The chemical problem at this site on ClpS, the bacterial ATP-dependent Clp protease adapter protein, was its mixed surface: nonpolar side chains lay among glutamates, a lysine and a histidine, mostly on helices. Covering nonpolar groups is generally favorable, whereas stripping water from polar ones has a cost.

The target sequence was: MAVLLHNDDYTTMEFVIEVLIRFFKRTPEESVKIMLSVHERGSGVAGVYPAEIAETKVSQVMDYAKASGFPLRATTEPA

The starting nanobody was: QVQLQESGGGLVQAGGSLRLSCAASGSIRSSDAMTWYRQAPGKQREWVATMLSPTSIYYASSVEGRFTLSRDNAKNTVYLQMNSLKPEDTAVYYCNLFRRRRSYWGQGTQVTVSS

The two are predicted to dock like this:
């Protein structure tokens, strides 16, 4: 299962990078590249996991974004 | 439409320093991502560094500790200070401004580091 992050007009680029590092264990370099792709293409793959782990990642990201005041959306799709 | 002009490239001996400039034709906004890339002959373009804000600056591992990205908003200019240069840093360096799904590119400036 792929976990996708979706672009919106309010979530900052810095927050997306933080999410990628904290929850998806991406290096800073990977995180910048993924963040730019999300903003350019509308969405980007944060990581690929077994279905149960992917859903946990989505829940963690959504809860963290809400607590941080951002409308960032995360979803899963078959990889 | 934003136009970017790189400058400051040249020939330098290994261990030396150069400061690259990227001048924008208009104001650089707080929402803009300012990025340097480089491309050596026959190789794919390589990400070097990105500045999102004065406190959110990211570097490729190959240049971290040697290169410093900075910005002068009054001059609409971004700088790449390159210290402890190595022959491996030889490339054309490109400035990129990313704004709301659009990339703007400069024409590049050549950096050549001799051994």
């Amino acid at each position: 299962m792929a976990v996708l992050l979706h672009n919106d007009d309010y979530t900052t680029m810095e927050f997306v990078i933080e999410v990628l590092i904290r929850f998806f264990k991406r290096t800073p370099e990977e995180s910048v590249k993924i963040m730019l792709s999300v903003h350019e293409r509308g969405s980007g793959v944060a990581g690929v996991y077994p279905a149960e782990i992917a859903e946990t990642k989505v829940s963690q990201v959504m809860d963290y974004a809400k607590a941080s005041g951002f409308p960032l959306r995360a979803t899963t799709e078959p990889a | 439409q934003v136009q970017l002009q790189e400058s400051g490239g040249g020939l330098v001996q290994a261990g030396g320093s150069l400061r690259l400039s990227c001048a924008a034709s208009g104001s650089i906004r707080s929402s803009d991502a300012m990025t340097w890339y480089r491309q050596a002959p026959g190789k794919q373009r390589e990400w070097v560094a990105t500045m999102l804000s004065p406190t959110s600056i990211y570097y490729a591992s190959s240049v971290e500790g040697r290169f410093t990205l900075s910005r002068d908003n009054a001059k609409n200019t971004v700088y790449l200070q390159m210290n402890s240069l190595k022959p491996e840093d030889t490339a054309v360096y490109y400035c990129n401004l990313f704004r709301r799904r659009r990339s703007y590119w400069g024409q590049g400036t050549q950096v050549t580091v001799s051994s």

All structures and binding effects described here came from prediction, and none from a bench experiment. Numbering is sequential along each chain rather than by an antibody scheme. Every replacement was in the nanobody, and each variant was compared with the template, meaning the best design so far.

The first variant combined p.Ser31Met in CDR1 with p.Ser56Tyr and p.Tyr58Ile in CDR2. Ser31 had grazed target Met13, Ser56 had rested on target Glu14, and Tyr58 had covered target Ile17 and Val32. Computed binding went down. No reliable pose emerged, so losing the ring at 58 was only one possible cause.

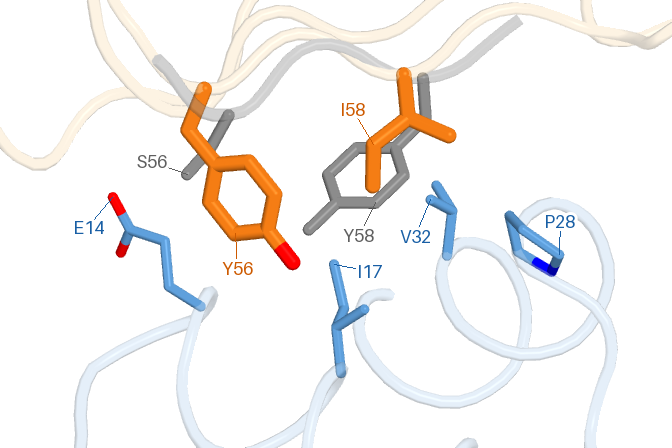
Replacements p.Tyr58Ile and p.Ser56Tyr are shown with target Glu14, Ile17, Pro28 and Val32, with old side chains gray, new ones orange and target residues blue. Throughout, dashed lines are the polar contacts of just the one model drawn; some don't hold up in repeat predictions, and the text doesn't count them.

On its own, p.Tyr58Trp enlarged the ring lying against target Ile17 and Val32. Computed binding fell sharply. The nanobody could not be placed with confidence, perhaps because the bulkier indole fitted that patch poorly.

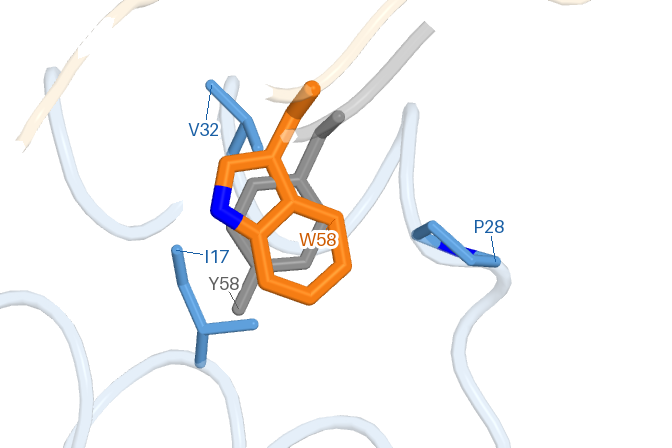
Replacement p.Tyr58Trp is shown with target Ile17, Pro28 and Val32.

Next came p.Leu52His in CDR2 with p.Phe98Asn and p.Arg101Lys in CDR3. Leu52 had contacted target Met13, Glu14 and Met35, and Phe98 target Met13, Leu36, His39 and Glu40. Arg101 had hydrogen-bonded to the target's His39 backbone and leaned on its Glu40. Computed binding went far down, leaving no trustworthy pose. Removing two hydrophobic contacts together may have been too costly.

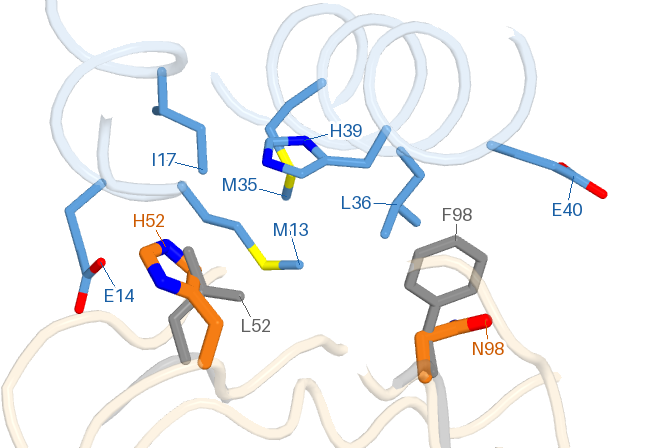
Replacements p.Phe98Asn and p.Leu52His are overlaid on the template's pose, near target Met13, Glu14, Met35, Leu36, His39 and Glu40.

The single replacement p.Phe98Glu put an acid where the phenyl ring had met target Met13, Leu36, His39 and Glu40. Computed binding went up, and this became the template. Glu98 hydrogen-bonded to target His39, which plausibly outweighed the like charge of target Glu40 nearby. Elsewhere, nanobody Ala33, Trp47 and Tyr58 gained contacts with target Met13, Lys33 and Pro28, respectively, while Ser56 eased off target Glu14.

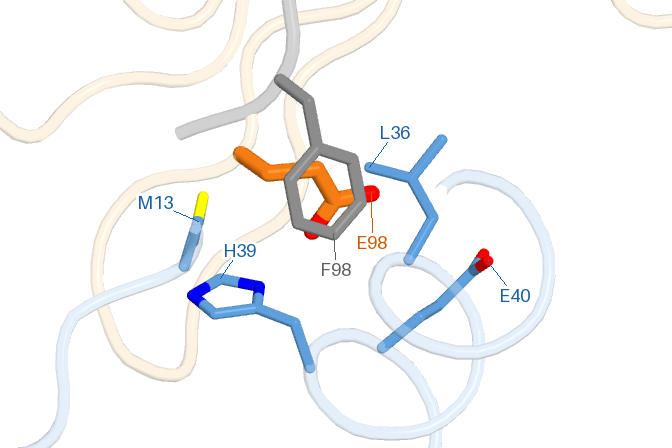
Replacement p.Phe98Glu is shown with target Met13, Leu36, His39 and Glu40.

In CDR2, p.Ser56Gly and p.Tyr58Phe altered a serine that skimmed target Glu14 and a tyrosine spanning target Ile17, Pro28 and Val32. The pair lowered computed binding. Gly56 made no lasting contact, and Phe58 kept target Ile17 and Val32 but lost Pro28. Either the missing hydroxyl or a floppier loop could have been responsible.

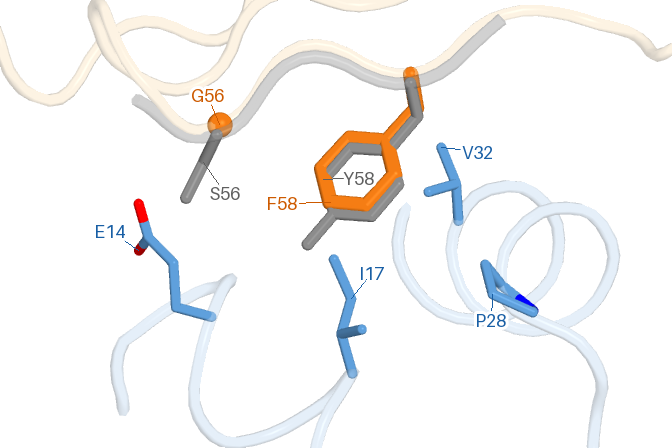
Replacements p.Tyr58Phe and p.Ser56Gly appear beside target Glu14, Ile17, Pro28 and Val32.

With p.Ser31Asp, a charge replaced the CDR1 serine at the fringe of target Met13. Computed binding stayed about level, and the template was retained. Aspartate made the same marginal contact, suggesting that little depended on this side chain.

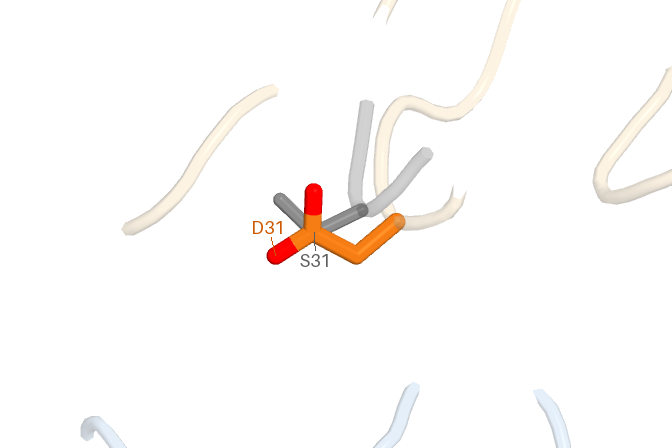
Replacement p.Ser31Asp is shown, with no target residue near enough to draw.

Another variant carried p.Thr50Leu and p.Ser53Tyr in CDR2, plus p.Arg99Lys in CDR3. Thr50 had sat against target Val32, Ser53 had no regular partner, and Arg99 had brushed target His39. A large drop in computed binding followed, without a dependable pose. Leucine may have crowded the space at 50, although its effect was not separated from the others.

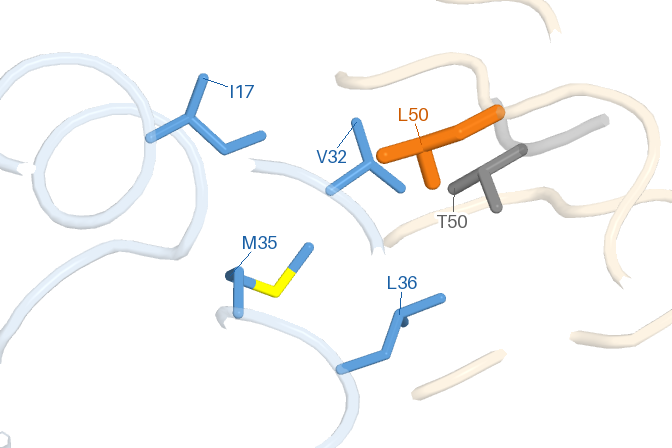
Replacement p.Thr50Leu appears with target Ile17, Val32, Met35 and Leu36.

Two CDR3 charges were removed by p.Arg99Ile and p.Arg100Ala. Arg99 had lightly touched target His39, to which the backbone of Arg100 was hydrogen-bonded. Computed binding declined. Ile99 had no steady contact, while Ala100 preserved the backbone bond. One possible cause was the loss of positive charge near an acidic part of the target.

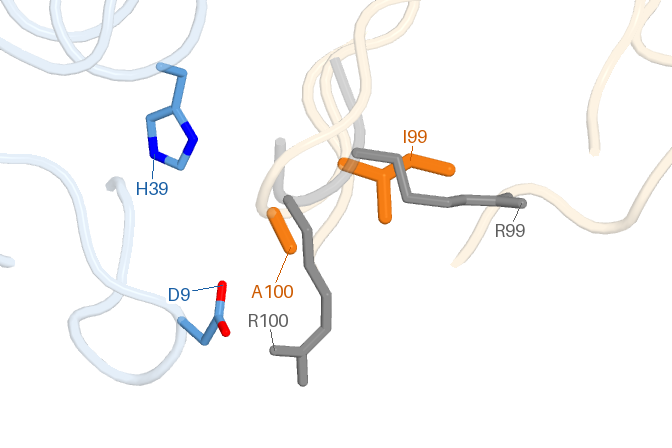
Replacements p.Arg100Ala and p.Arg99Ile are shown with target Asp9 and His39.

The pairing of p.Thr50Asp with p.Tyr58Phe changed two residues on target Val32, the tyrosine also reaching target Ile17 and Pro28. This sent computed binding steeply down. No convincing pose remained to inspect, but burying a carboxylate against valine would be expected to be unfavorable.

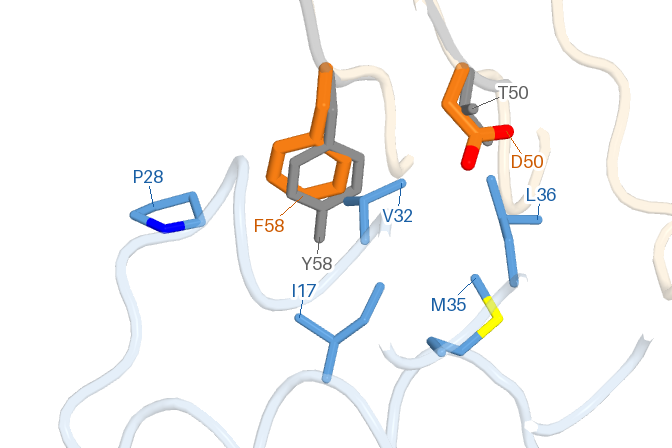
Replacements p.Tyr58Phe and p.Thr50Asp are overlaid on the template's pose, with target Ile17, Pro28, Val32, Met35 and Leu36.

Then p.Ser56Thr, p.Glu98Gln and p.Arg101Ser were tried together. Ser56 had grazed target Glu14, Glu98 had bonded to target His39 close to Glu40, and Arg101 had by now formed a salt bridge with target Asp9. Computed binding rose, and all three entered the template. Gln98 lay against target Met13 and His39, Ser101 skimmed target His39 and Glu40, and Thr56 had no stable partner. Both the salt bridge and the bond from nanobody Arg100 to target His39 were gone. Relief of repulsion at 98 may have compensated, though no replacement was isolated.

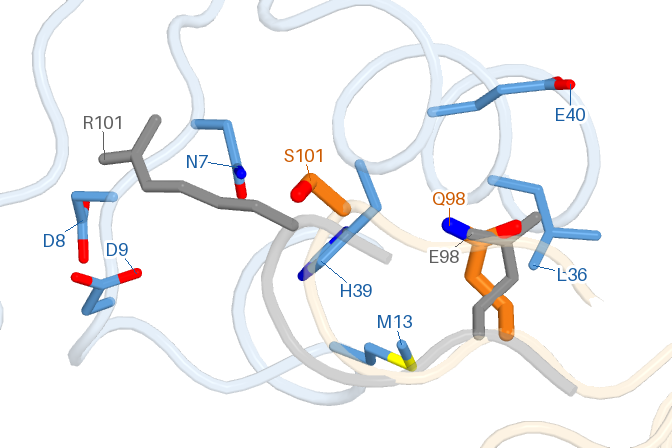
Replacements p.Glu98Gln and p.Arg101Ser appear among target residues including Asp9, Met13, His39 and Glu40.

A further variant introduced p.Ser31Glu, p.Leu52Gln and p.Ser101Glu. Leu52 had pressed on target Met13 and Glu14, while Ser31 had just reached target Met13, and Ser101 target His39 and Glu40. Computed binding dropped heavily. The nanobody adopted a different pose, with neither glutamate engaged and Gln52 faintly touching target Leu36 and Glu40. Adding acids near an acidic surface while removing a hydrophobic contact probably disfavored the earlier arrangement.

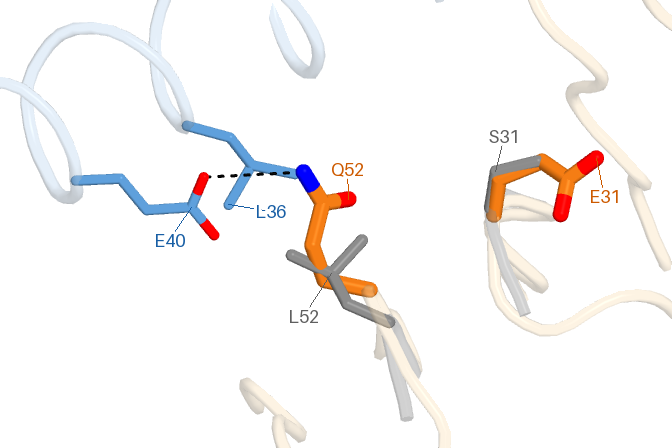
Replacements p.Leu52Gln and p.Ser31Glu are shown near target Leu36 and Glu40, with the template superposed on the variant's pose.

In CDR3, p.Ser103Leu enlarged a residue that had scarcely reached target Glu40. Computed binding went down by a wide margin. Yet Leu103 settled against that glutamate, and both Gln98 and the Arg100 backbone gained hydrogen bonds to target His39. These gains did not explain the result, though leucine might have shielded the carboxylate from water.

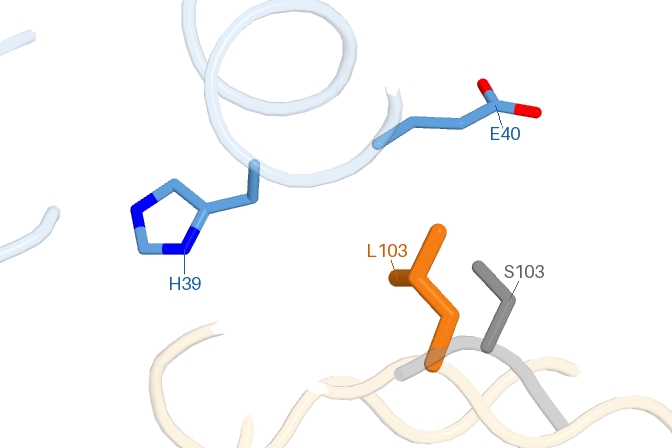
Replacement p.Ser103Leu is shown with target His39 and Glu40.

The replacements p.Ser31Asp in CDR1 and p.Tyr59Val in CDR2 affected residues in glancing contact with target Met13 and Glu29, respectively. Computed binding went up, so both were carried forward. The contacts stayed just as faint and offered no explanation. Asp31 had been neutral earlier, which hinted at Val59, but that comparison used a different template.

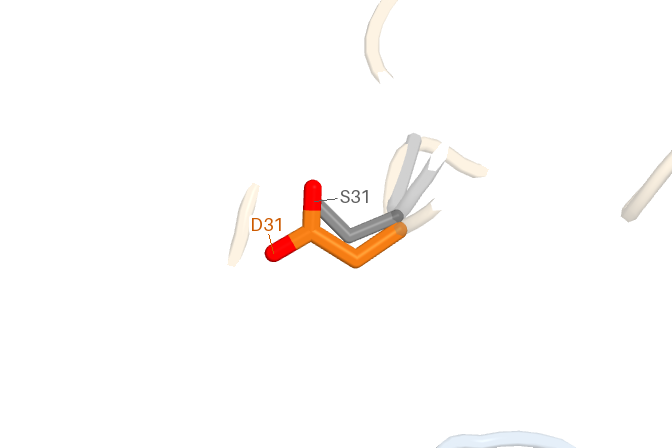
Replacement p.Ser31Asp appears without target residues, none being close enough to draw.

With p.Leu52Phe, an aromatic ring replaced the leucine on target Met13 and Glu14. The result was a steep fall in computed binding. Phe52 additionally reached target Ile17 and Met35, and the Arg100 backbone bonded to target His39, but Thr50 lost target Val32 and Gln98 lost a contact it had acquired with target Glu40. The ring may have wedged other parts of the interface apart.

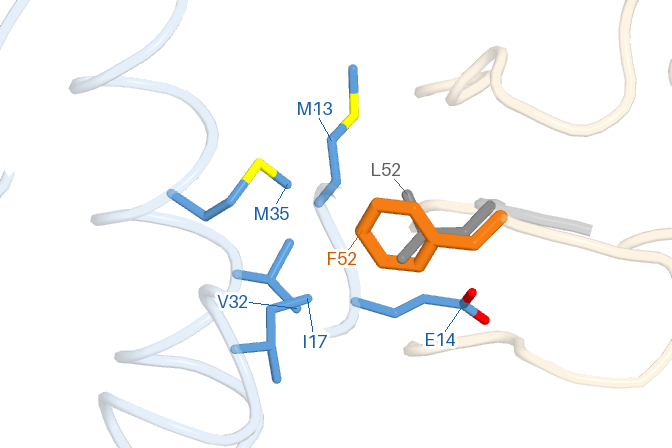
Replacement p.Leu52Phe is shown with target Met13, Glu14, Ile17, Val32 and Met35.

All three loops changed with p.Asp31Thr, p.Tyr58Phe and p.Ser101Met. Asp31 had brushed target Met13, Tyr58 had covered target Ile17, Pro28 and Val32, and Ser101 had skirted target Asn7, His39 and Glu40. Computed binding decreased. Those contacts persisted, and Met101 also grazed target Arg41 and Gly42, but nanobody Arg100 lost the hydrogen bond it made in the template to the backbone of target Asp9. That loss, or the missing tyrosine hydroxyl, may have mattered.

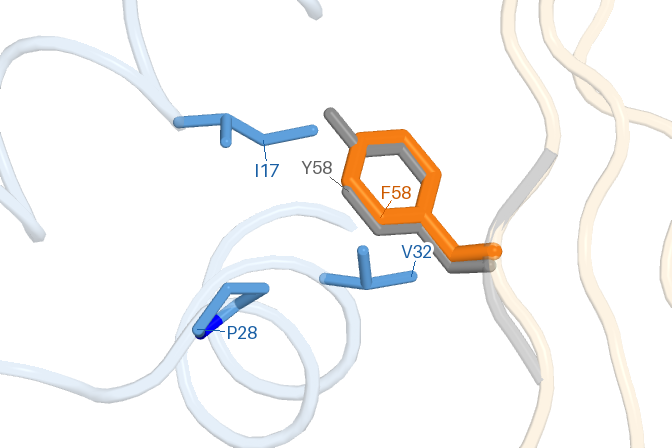
Replacement p.Tyr58Phe appears with target Ile17, Pro28 and Val32.

Alone, p.Gln98Tyr exchanged the amide lying on target Met13, His39 and Glu40 for a phenol. Computed binding went far down. Tyr98 kept the first two contacts but lost Glu40, while nanobody Ser61 gained a hydrogen bond to target Glu29. As with the original phenylalanine, a rigid ring seemed less suitable here than a flexible polar chain.

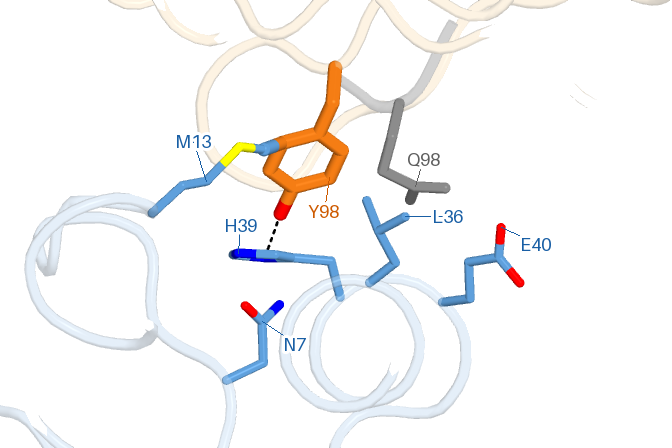
Replacement p.Gln98Tyr is shown with target Asn7, Met13, Leu36, His39 and Glu40.

On this template, p.Tyr58Trp replaced a tyrosine touching target Ile17, Pro28 and Val32. It cut computed binding severely. Trp58 retained target Ile17 and Val32 but missed Pro28, suggesting that shape counted for more than ring area.

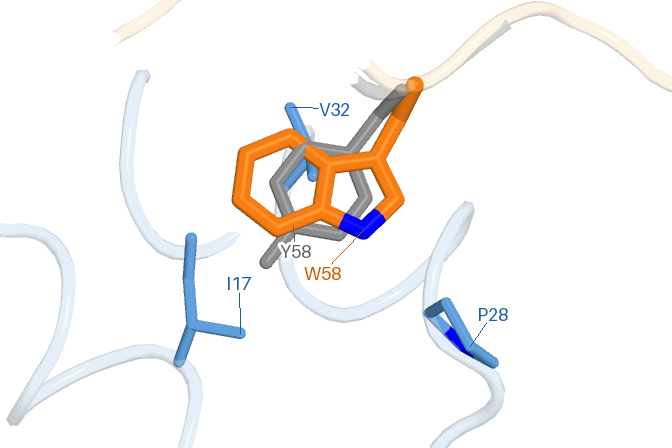
Replacement p.Tyr58Trp appears beside target Ile17, Pro28 and Val32.

One variant joined p.Met34Leu in CDR1 to p.Gln98Tyr and p.Ser101Arg. Met34 had no consistent target contact, Gln98 had rested on target Met13, His39 and Glu40, and Ser101 had skimmed target Asn7, His39 and Glu40. Computed binding fell a long way. Leu34 remained unengaged, Tyr98 kept its predecessor's contacts and bonded to the target's His39 backbone, and Arg101 met target Asp8 and formed a salt bridge with Asp9. Nanobody Arg100, however, lost its bond to the target's Asp9 backbone. Tyr98 was the likeliest cause, given its effect alone.

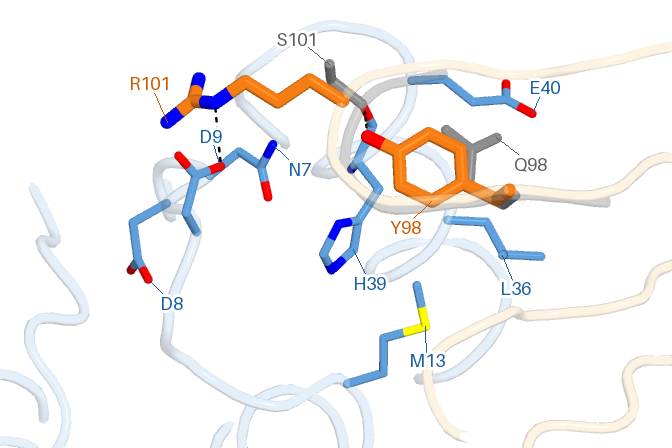
Replacements p.Gln98Tyr and p.Ser101Arg appear among target residues including Asp8, Asp9, Met13, His39 and Glu40.

The best design overall carried p.Ser31Asp, p.Ser56Thr, p.Tyr59Val, p.Phe98Gln and p.Arg101Ser. Its computed binding was far above that of the start, and its interface was predicted with confidence.

Its sequence was: QVQLQESGGGLVQAGGSLRLSCAASGSIRSDDAMTWYRQAPGKQREWVATMLSPTTIYVASSVEGRFTLSRDNAKNTVYLQMNSLKPEDTAVYYCNLQRRSRSYWGQGTQVTVSS

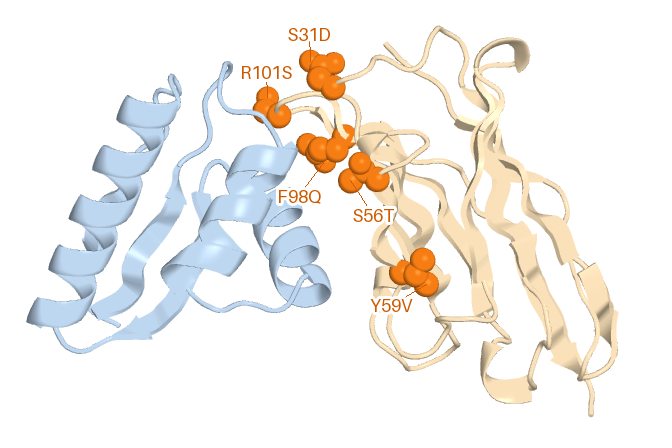
The whole final complex is shown with the target pale blue, the nanobody pale orange and side chains that differ from the start as orange spheres.

For this target, the predictions favored closely fitted cover of the nonpolar helical surface: Tyr58 on target Ile17, Pro28 and Val32, a small Thr50 on target Val32, and aliphatic Ala33 and Leu52 on target Met13. The framework contributed too, with Trp47 across target Glu29, Val32 and Lys33, and the Ser61 backbone bonded to target Glu29. In CDR3, they favored a flexible polar residue at 98, glutamine in the best design, beside target Met13, His39 and Glu40, with Arg100 bonding to the backbone of target Asp9.

They disfavored extra bulk in the form of Phe52, Trp58 or Leu103, and aromatic rings at 98. Phe58, polar residues at 52 and changes at 50 also looked unfavorable, though only in combinations. Added contacts were a poor guide, since several variants gained them while computed binding went down.